Interviewer: One phenylalanine on the target meets both helices of this 75-residue minibinder. The target is the exodeoxyribonuclease 7 small subunit from Lentisphaerota: MPIDPEYLKSLEQCRFEECLNKLDAIVREMESGNVPLEDMIHKFEEGSAIASICHKKLNSLKQKIEMLQPGREAAAGPVEPGSN

The binder starts as: EKEKEKILKELAAEFRKLISIARAKFQKVLDTEEEADEDDEEDSEEAIAKKVEELEKEFPRMLEKIHEKAFRLLR

In silico complex, binder last:
Amino acid sequence: MPIDPEYLKSLEQCRFEECLNKLDAIVREMESGNVPLEDMIHKFEEGSAIASICHKKLNSLKQKIEMLQPGREAAAGPVEPGSN
Amino acid sequence: EKEKEKILKELAAEFRKLISIARAKFQKVLDTEEEADEDDEEDSEEAIAKKVEELEKEFPRMLEKIHEKAFRLLR
């Protein structure tokens, strides 16, 4: 595992904006030129994992919006706020 | 070694572009939501849904582009 799993778990609980900010921080470090090559590879891998989490958050938001449609049982399953 | 460092910096630049685009598009979602939350319109929910859907589709495409570049250059 190239990335700290505790960190990834915390990211899954963040808002989308916070997740993007964390990715931005990694990019800033990679651009700074103060990072050894091996650490840059790890930073890239971390960034990829964070970006994947960002997408998951967007998908979740999209699904919540889809819950406004008739037949939300098919779209959202049992995870609905109003049971309708 | 020097090549890998350059490649990783280029990959960082690609991530910066992804962040920039995602941030701007998500800000438009937030702006739409704020304008609508003043007891406004049901049509605002549809506008929000469209923006979120567009970003949700575009984001993985940008990420895939970055991964393809990485595979080509760091293999």

Designer: That is target F44, part of a largely nonpolar helical surface bordered by charges. All structures and outcomes here are computed rather than measured.

Interviewer: With that binder as the baseline, does A13→T in its first helix make it attach better?

Designer: No, it is predicted to attach about as before. Either side chain only grazes target E31, so threonine's hydroxyl seems to add little. The baseline stays.

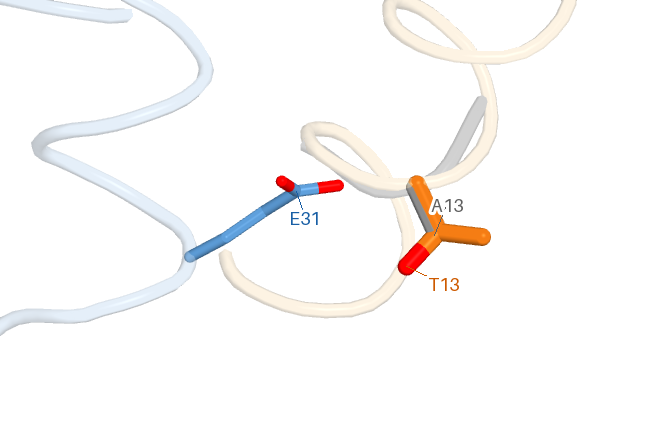
A13→T beside target E31, with the old side chain gray, the new one orange and the target blue. Each close-up shows one of several predicted models, with close polar atoms joined by dashes; the text counts only contacts that most of the models share.

Interviewer: What would you expect V52→L, L55→Y and F59→I, in the second helix, to do to binding?

Designer: Probably weaken it greatly, as modelled. The original residues cover a target stripe from A51 through L58 to I65. The edited binder cannot be placed reliably, perhaps because this stripe needs particular shapes as well as nonpolar character.

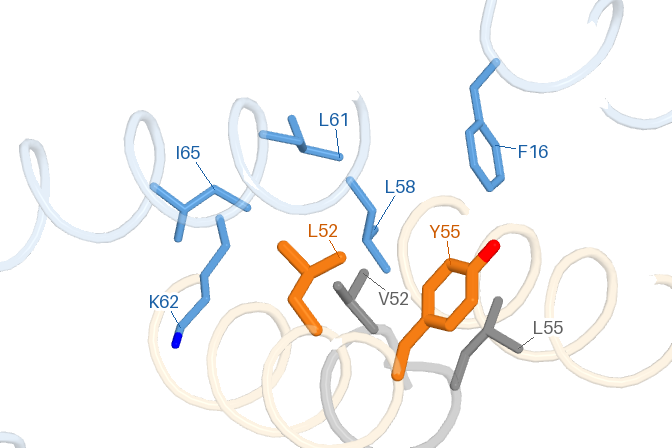
V52→L and L55→Y with target F16, L58, L61, K62 and I65.

Interviewer: Tell me if A22→G compromises binding.

Designer: No, predicted binding is intact. The first-helix alanine rests on target L20, which glycine hardly reaches. Binder F59 now meets that leucine, possibly compensating. The edit is not kept.

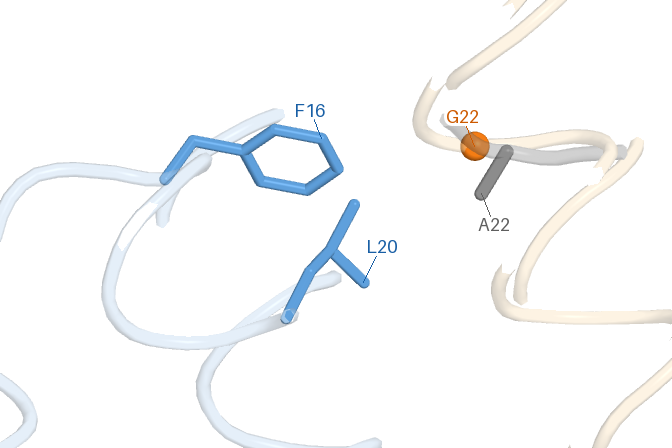
A22→G with target F16 and L20.

Interviewer: A colleague thinks the design with F15→I, I48→T and E56→Q binds more poorly than the baseline. Does it?

Designer: Yes, far more poorly, by prediction. Binder E56 hydrogen-bonds to target H55 and N59 and forms a salt bridge with K62; neutral glutamine keeps only N59. Position 15 loses target G47, while 48 stays peripheral. Binder R23 also loses its bridge to target D24, so the blame may be shared.

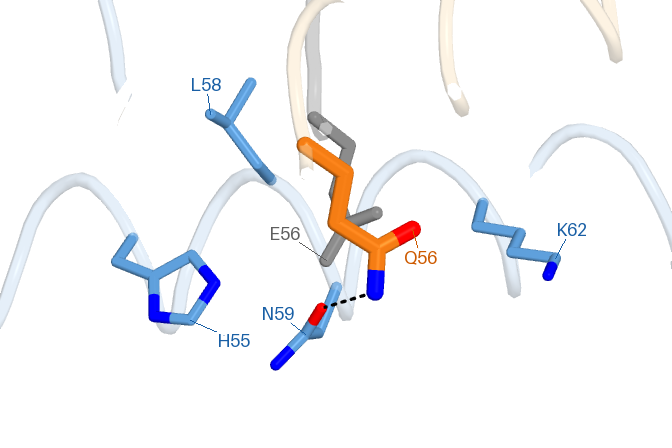
E56→Q with target H55, L58, N59 and K62.

Interviewer: Is binding impaired by L30→A, F59→A and I66→V?

Designer: Yes, severely in the prediction, which yields no dependable complex. Binder L30 is marginal, but I66 touches target F44, and F59 spans target A51, C54, H55 and L58. Shrinking all three plausibly removes too much nonpolar surface.

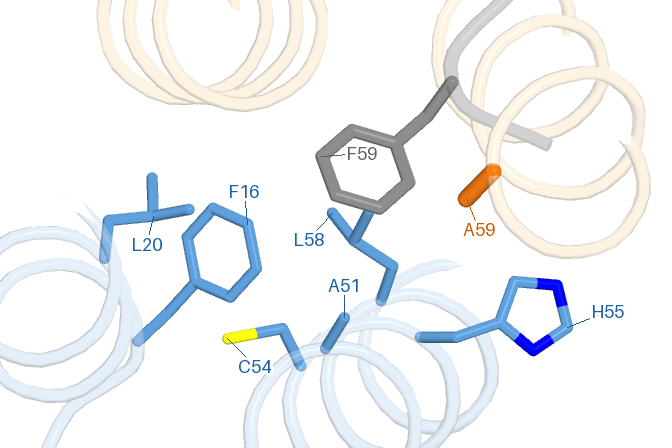
F59→A with target A51, C54, H55 and L58.

Interviewer: Do K4→R, A49→V and F59→H make a better or a worse binder?

Designer: A far worse one, as computed, with no trustworthy arrangement. In the baseline, K4 lies against target L37 and A49 skims target I65. A polar histidine may suit binder F59's mostly nonpolar site poorly, though that edit is not isolated.

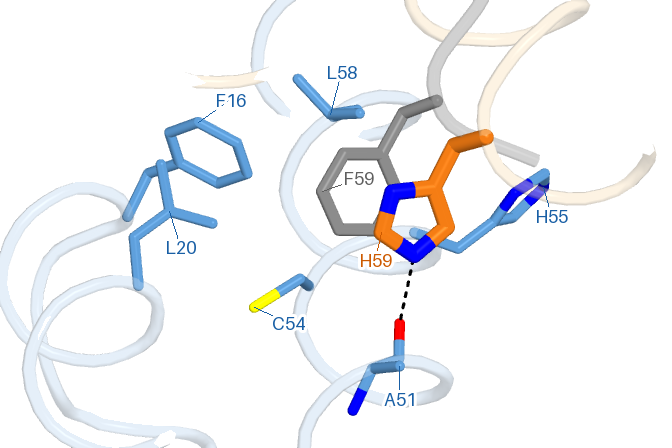
F59→H with target A51, C54, H55 and L58.

Interviewer: After A12→R, E56→R and P60→R, does the binder attach better?

Designer: No, it is predicted to attach much less well, and its placement is uncertain. Bulky arginines replace compact residues against target M30 and H55, and the acid paired with target K62 turns positive. Crowding and repulsion are both plausible.

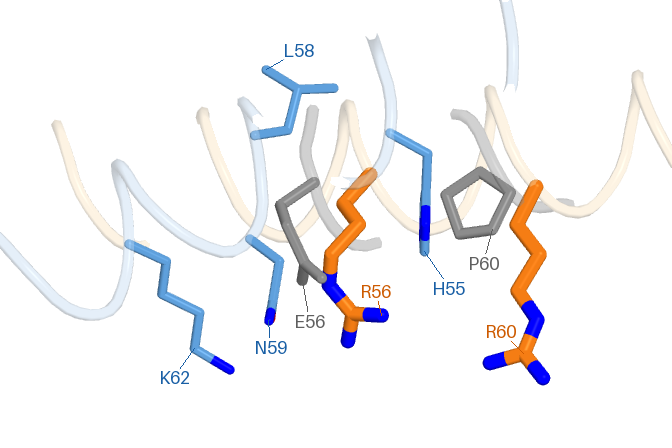
E56→R and P60→R with target H55, L58, N59 and K62.

Interviewer: What should F15→L do to binding strength, if anything?

Designer: Probably nothing, by prediction. Leucine at this first-helix position gives up target L23 and G47 but holds V27 and F44, suggesting that an aromatic ring is dispensable here. The baseline retains phenylalanine.

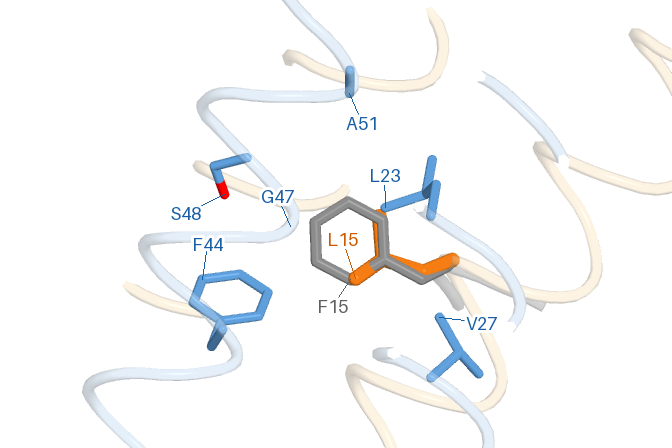
F15→L with target L23, V27, F44 and G47.

Interviewer: Tell me if E5→M, A47→E and P60→G compromise binding.

Designer: They don't; they strengthen predicted binding, and this design becomes the baseline. Binder M5 settles onto target L37 and M40, which glutamate only brushed. That nonpolar match is a likely contributor, though the edits come together. Position 47 has no lasting contact either way, and G60 largely lets go of target H55.

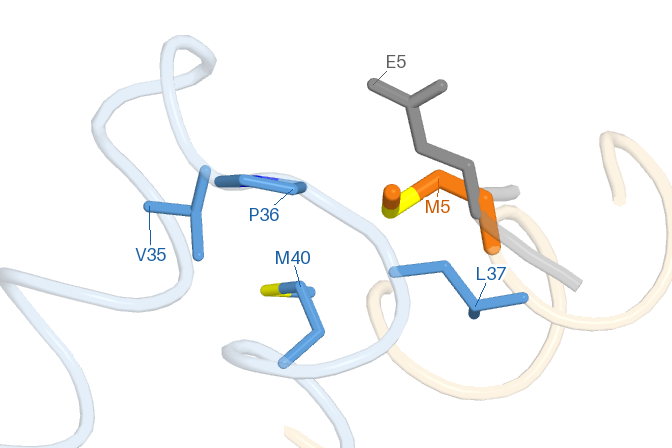
E5→M with target V35, P36, L37 and M40.

Interviewer: My colleague expects poorer binding from F15→R, L55→M and H67→R. Do you agree?

Designer: Yes, modelled binding is poorer. Binder R15 keeps much of the ring's packing and hydrogen-bonds to target S48 and the F44 backbone, but burying its charge may cost more than that earns. Binder M55 adds target F16, while R67 loses histidine's hydrogen bond to target S48.

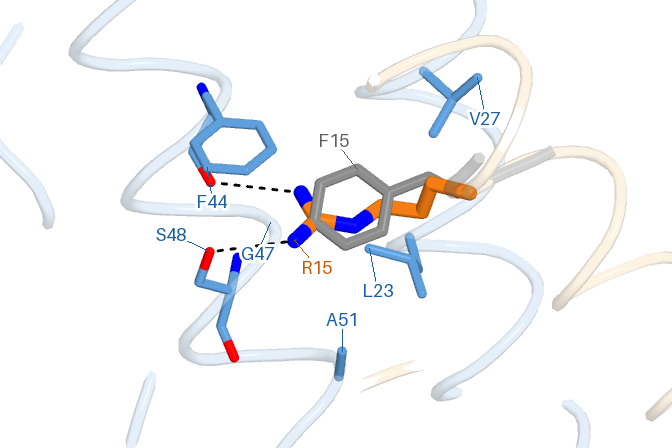
F15→R with target L23, V27, F44 and S48.

Interviewer: Is binding impaired by R16→E, E56→Y and I66→D?

Designer: Yes, it is predicted to be impaired. Position 16 trades salt bridges with target D24 and E31 for a like charge beside E31. Tyrosine lies against target K62 but cannot pair with its charge, and aspartate scarcely reaches target F44. Each could contribute.

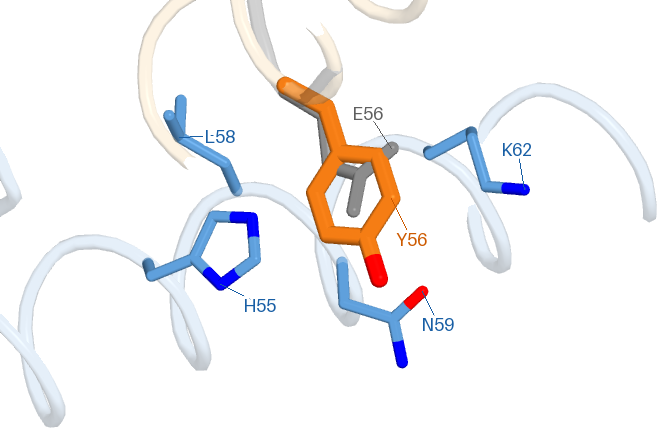
E56→Y with target H55, L58, N59 and K62.

Interviewer: Is it a better or a worse binder with R23→N, V52→F and A70→F?

Designer: A worse binder, as modelled. The rings at 52 and 70 add target L58 and I41 respectively, but the short asparagine loses arginine's hydrogen bond to target N21 and bridge to D24. Binder L8 also leaves target F44. The extra bulk apparently fails to compensate, or itself fits poorly.

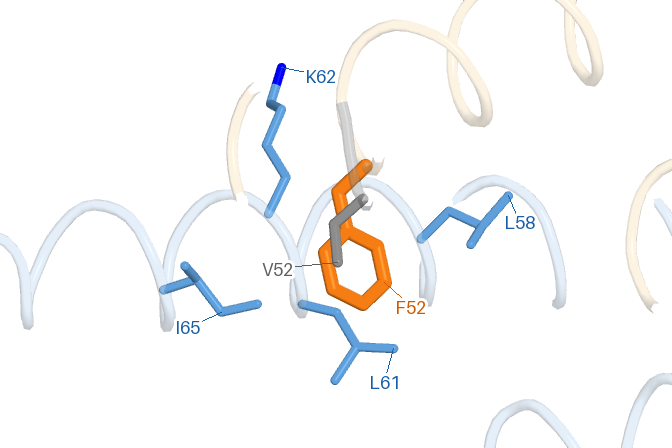
V52→F with target L58, L61, K62 and I65.

Interviewer: Does the binder attach better after K9→I?

Designer: No, predicted attachment is about as before. Both residues only skim target M40 from the first helix, seemingly too far off for a nonpolar side chain to help. The baseline stands.

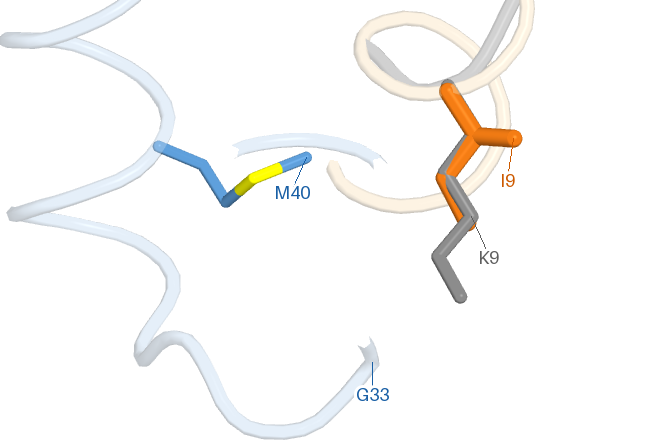
K9→I with target G33 and M40.

Interviewer: What would you expect E45→M, E46→Q and H67→L to do to binding?

Designer: Probably strengthen it, by prediction, and all three second-helix edits join the baseline. Position 45 goes from grazing target Q69 to resting on L68, possibly extending the nonpolar interface. Position 46 stays marginal, and 67 gives up its hydrogen bond to target S48, which therefore looks dispensable. No edit can take sole credit.

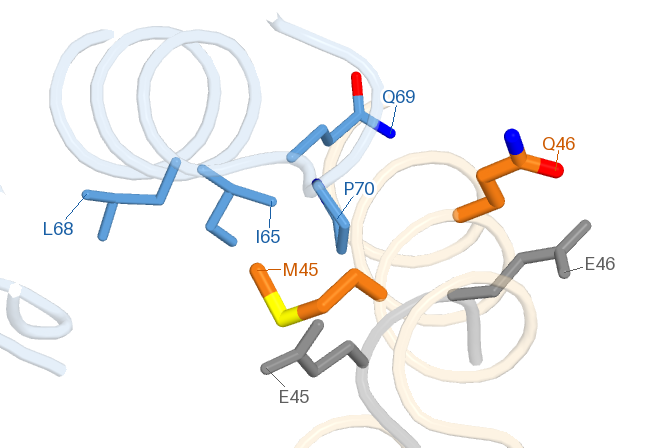
E45→M and E46→Q with target I65, L68, Q69 and P70.

Interviewer: Tell me if I48→L, K50→A and V52→A compromise binding.

Designer: No, computed binding is intact. Binder A52 loses target L61 and I65, but binder L48 picks up I65, perhaps offsetting the loss. Position 50 stays out of contact. These edits are not carried forward.

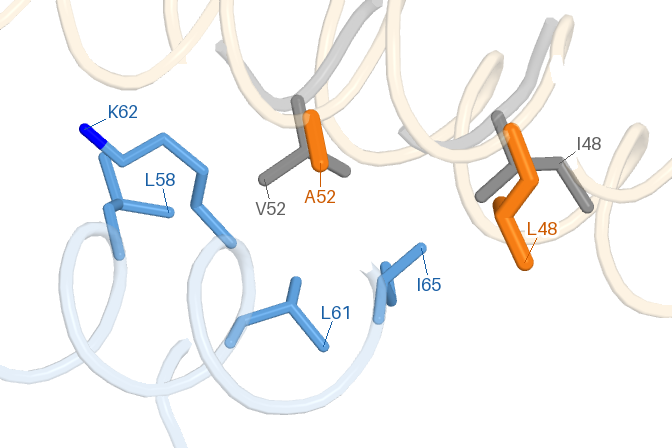
V52→A and I48→L with target L58, L61, K62 and I65.

Interviewer: Is it true, as my colleague thinks, that the L30→K design binds more poorly?

Designer: No, predicted binding is comparable. Lysine forms a salt bridge with target E17, which leucine hardly touches. Water competes for charges at an interface's rim, which may explain the lack of gain. Leucine stays.

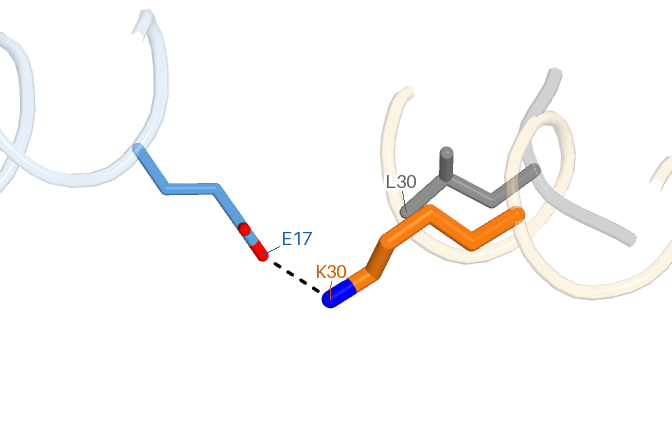
L30→K with target E17.

Interviewer: Is binding impaired by E1→S?

Designer: Not at all; it is predicted to be enhanced, giving a new baseline. This terminal loop residue only brushes target L37 before and after, and binder M45 loses target L68, so the contacts do not explain the gain.

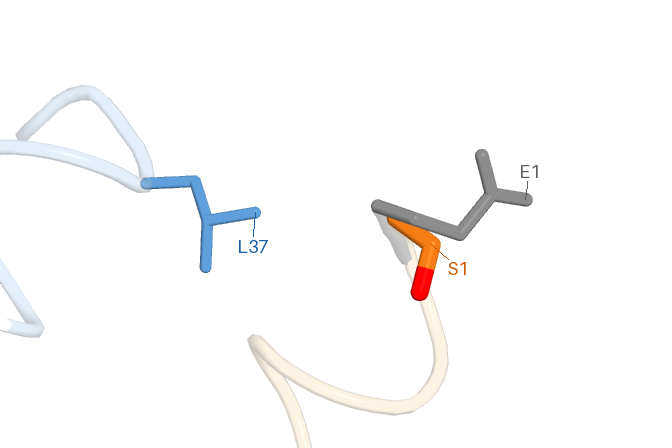
E1→S with target L37.

Interviewer: Do L8→F, K9→E and A22→S make the binder better or worse?

Designer: Neither; it stays comparable in the prediction. The ring adds target L37 to leucine's M40, I41 and F44, while serine loosens the contact with target L20 and position 9 remains peripheral. Gains and losses may cancel, and the baseline is unchanged.

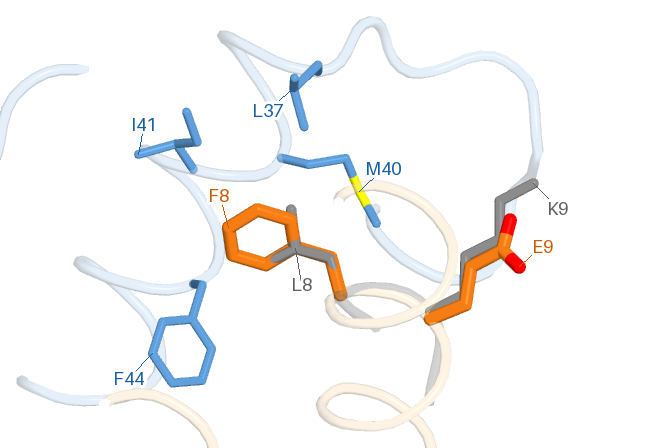
L8→F and K9→E with target L37, M40, I41 and F44.

Interviewer: After L11→K, I19→F and L55→Q, does it attach better?

Designer: No, far less well by prediction, with no convincing bound arrangement. Polar residues replace the leucines on target F44 and L58, and a larger ring replaces the isoleucine against target L23, D24 and V27. Lost nonpolar packing and crowding are both candidates.

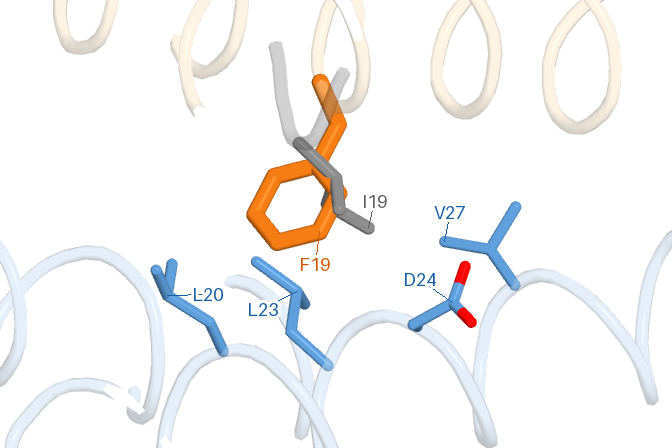
I19→F with target L20, L23, D24 and V27.

Interviewer: Which design is best overall?

Designer: The one carrying E1→S, E5→M, E45→M, E46→Q, A47→E, P60→G and H67→L. It is predicted to bind far better than the start, with a confidently modelled interface: SKEKMKILKELAAEFRKLISIARAKFQKVLDTEEEADEDDEEDSMQEIAKKVEELEKEFGRMLEKILEKAFRLLR

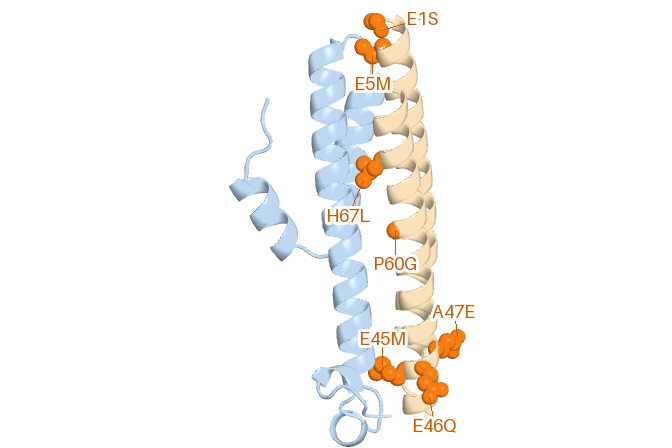
The final complex, with the target pale blue, the binder pale orange and side chains that differ from the start as orange spheres.

Interviewer: What does this target want from a binder?

Designer: The predictions favor a long nonpolar face built from both helices. Binder M5 and L8 cover the target's L37, M40 and I41 patch, while binder L11, F15, I66 and A70 surround target F44, and binder I19 meets target L23 and V27. Leucine also serves at 15. Further along, binder F59, L55, V52 and M45 follow the target from A51 to I65. Every design replacing F59 fares far worse, though always with other edits present.

They also favor complementary charges along the border: binder R16 and R23 facing target D24 and E31, and binder E56 engaging target H55 and K62. An extra salt bridge from position 30 brings no predicted benefit. On the evidence of combined edits, they disfavor neutralizing or reversing the established charges, putting polar or charged residues into the nonpolar face, and shrinking several of its side chains along with F59.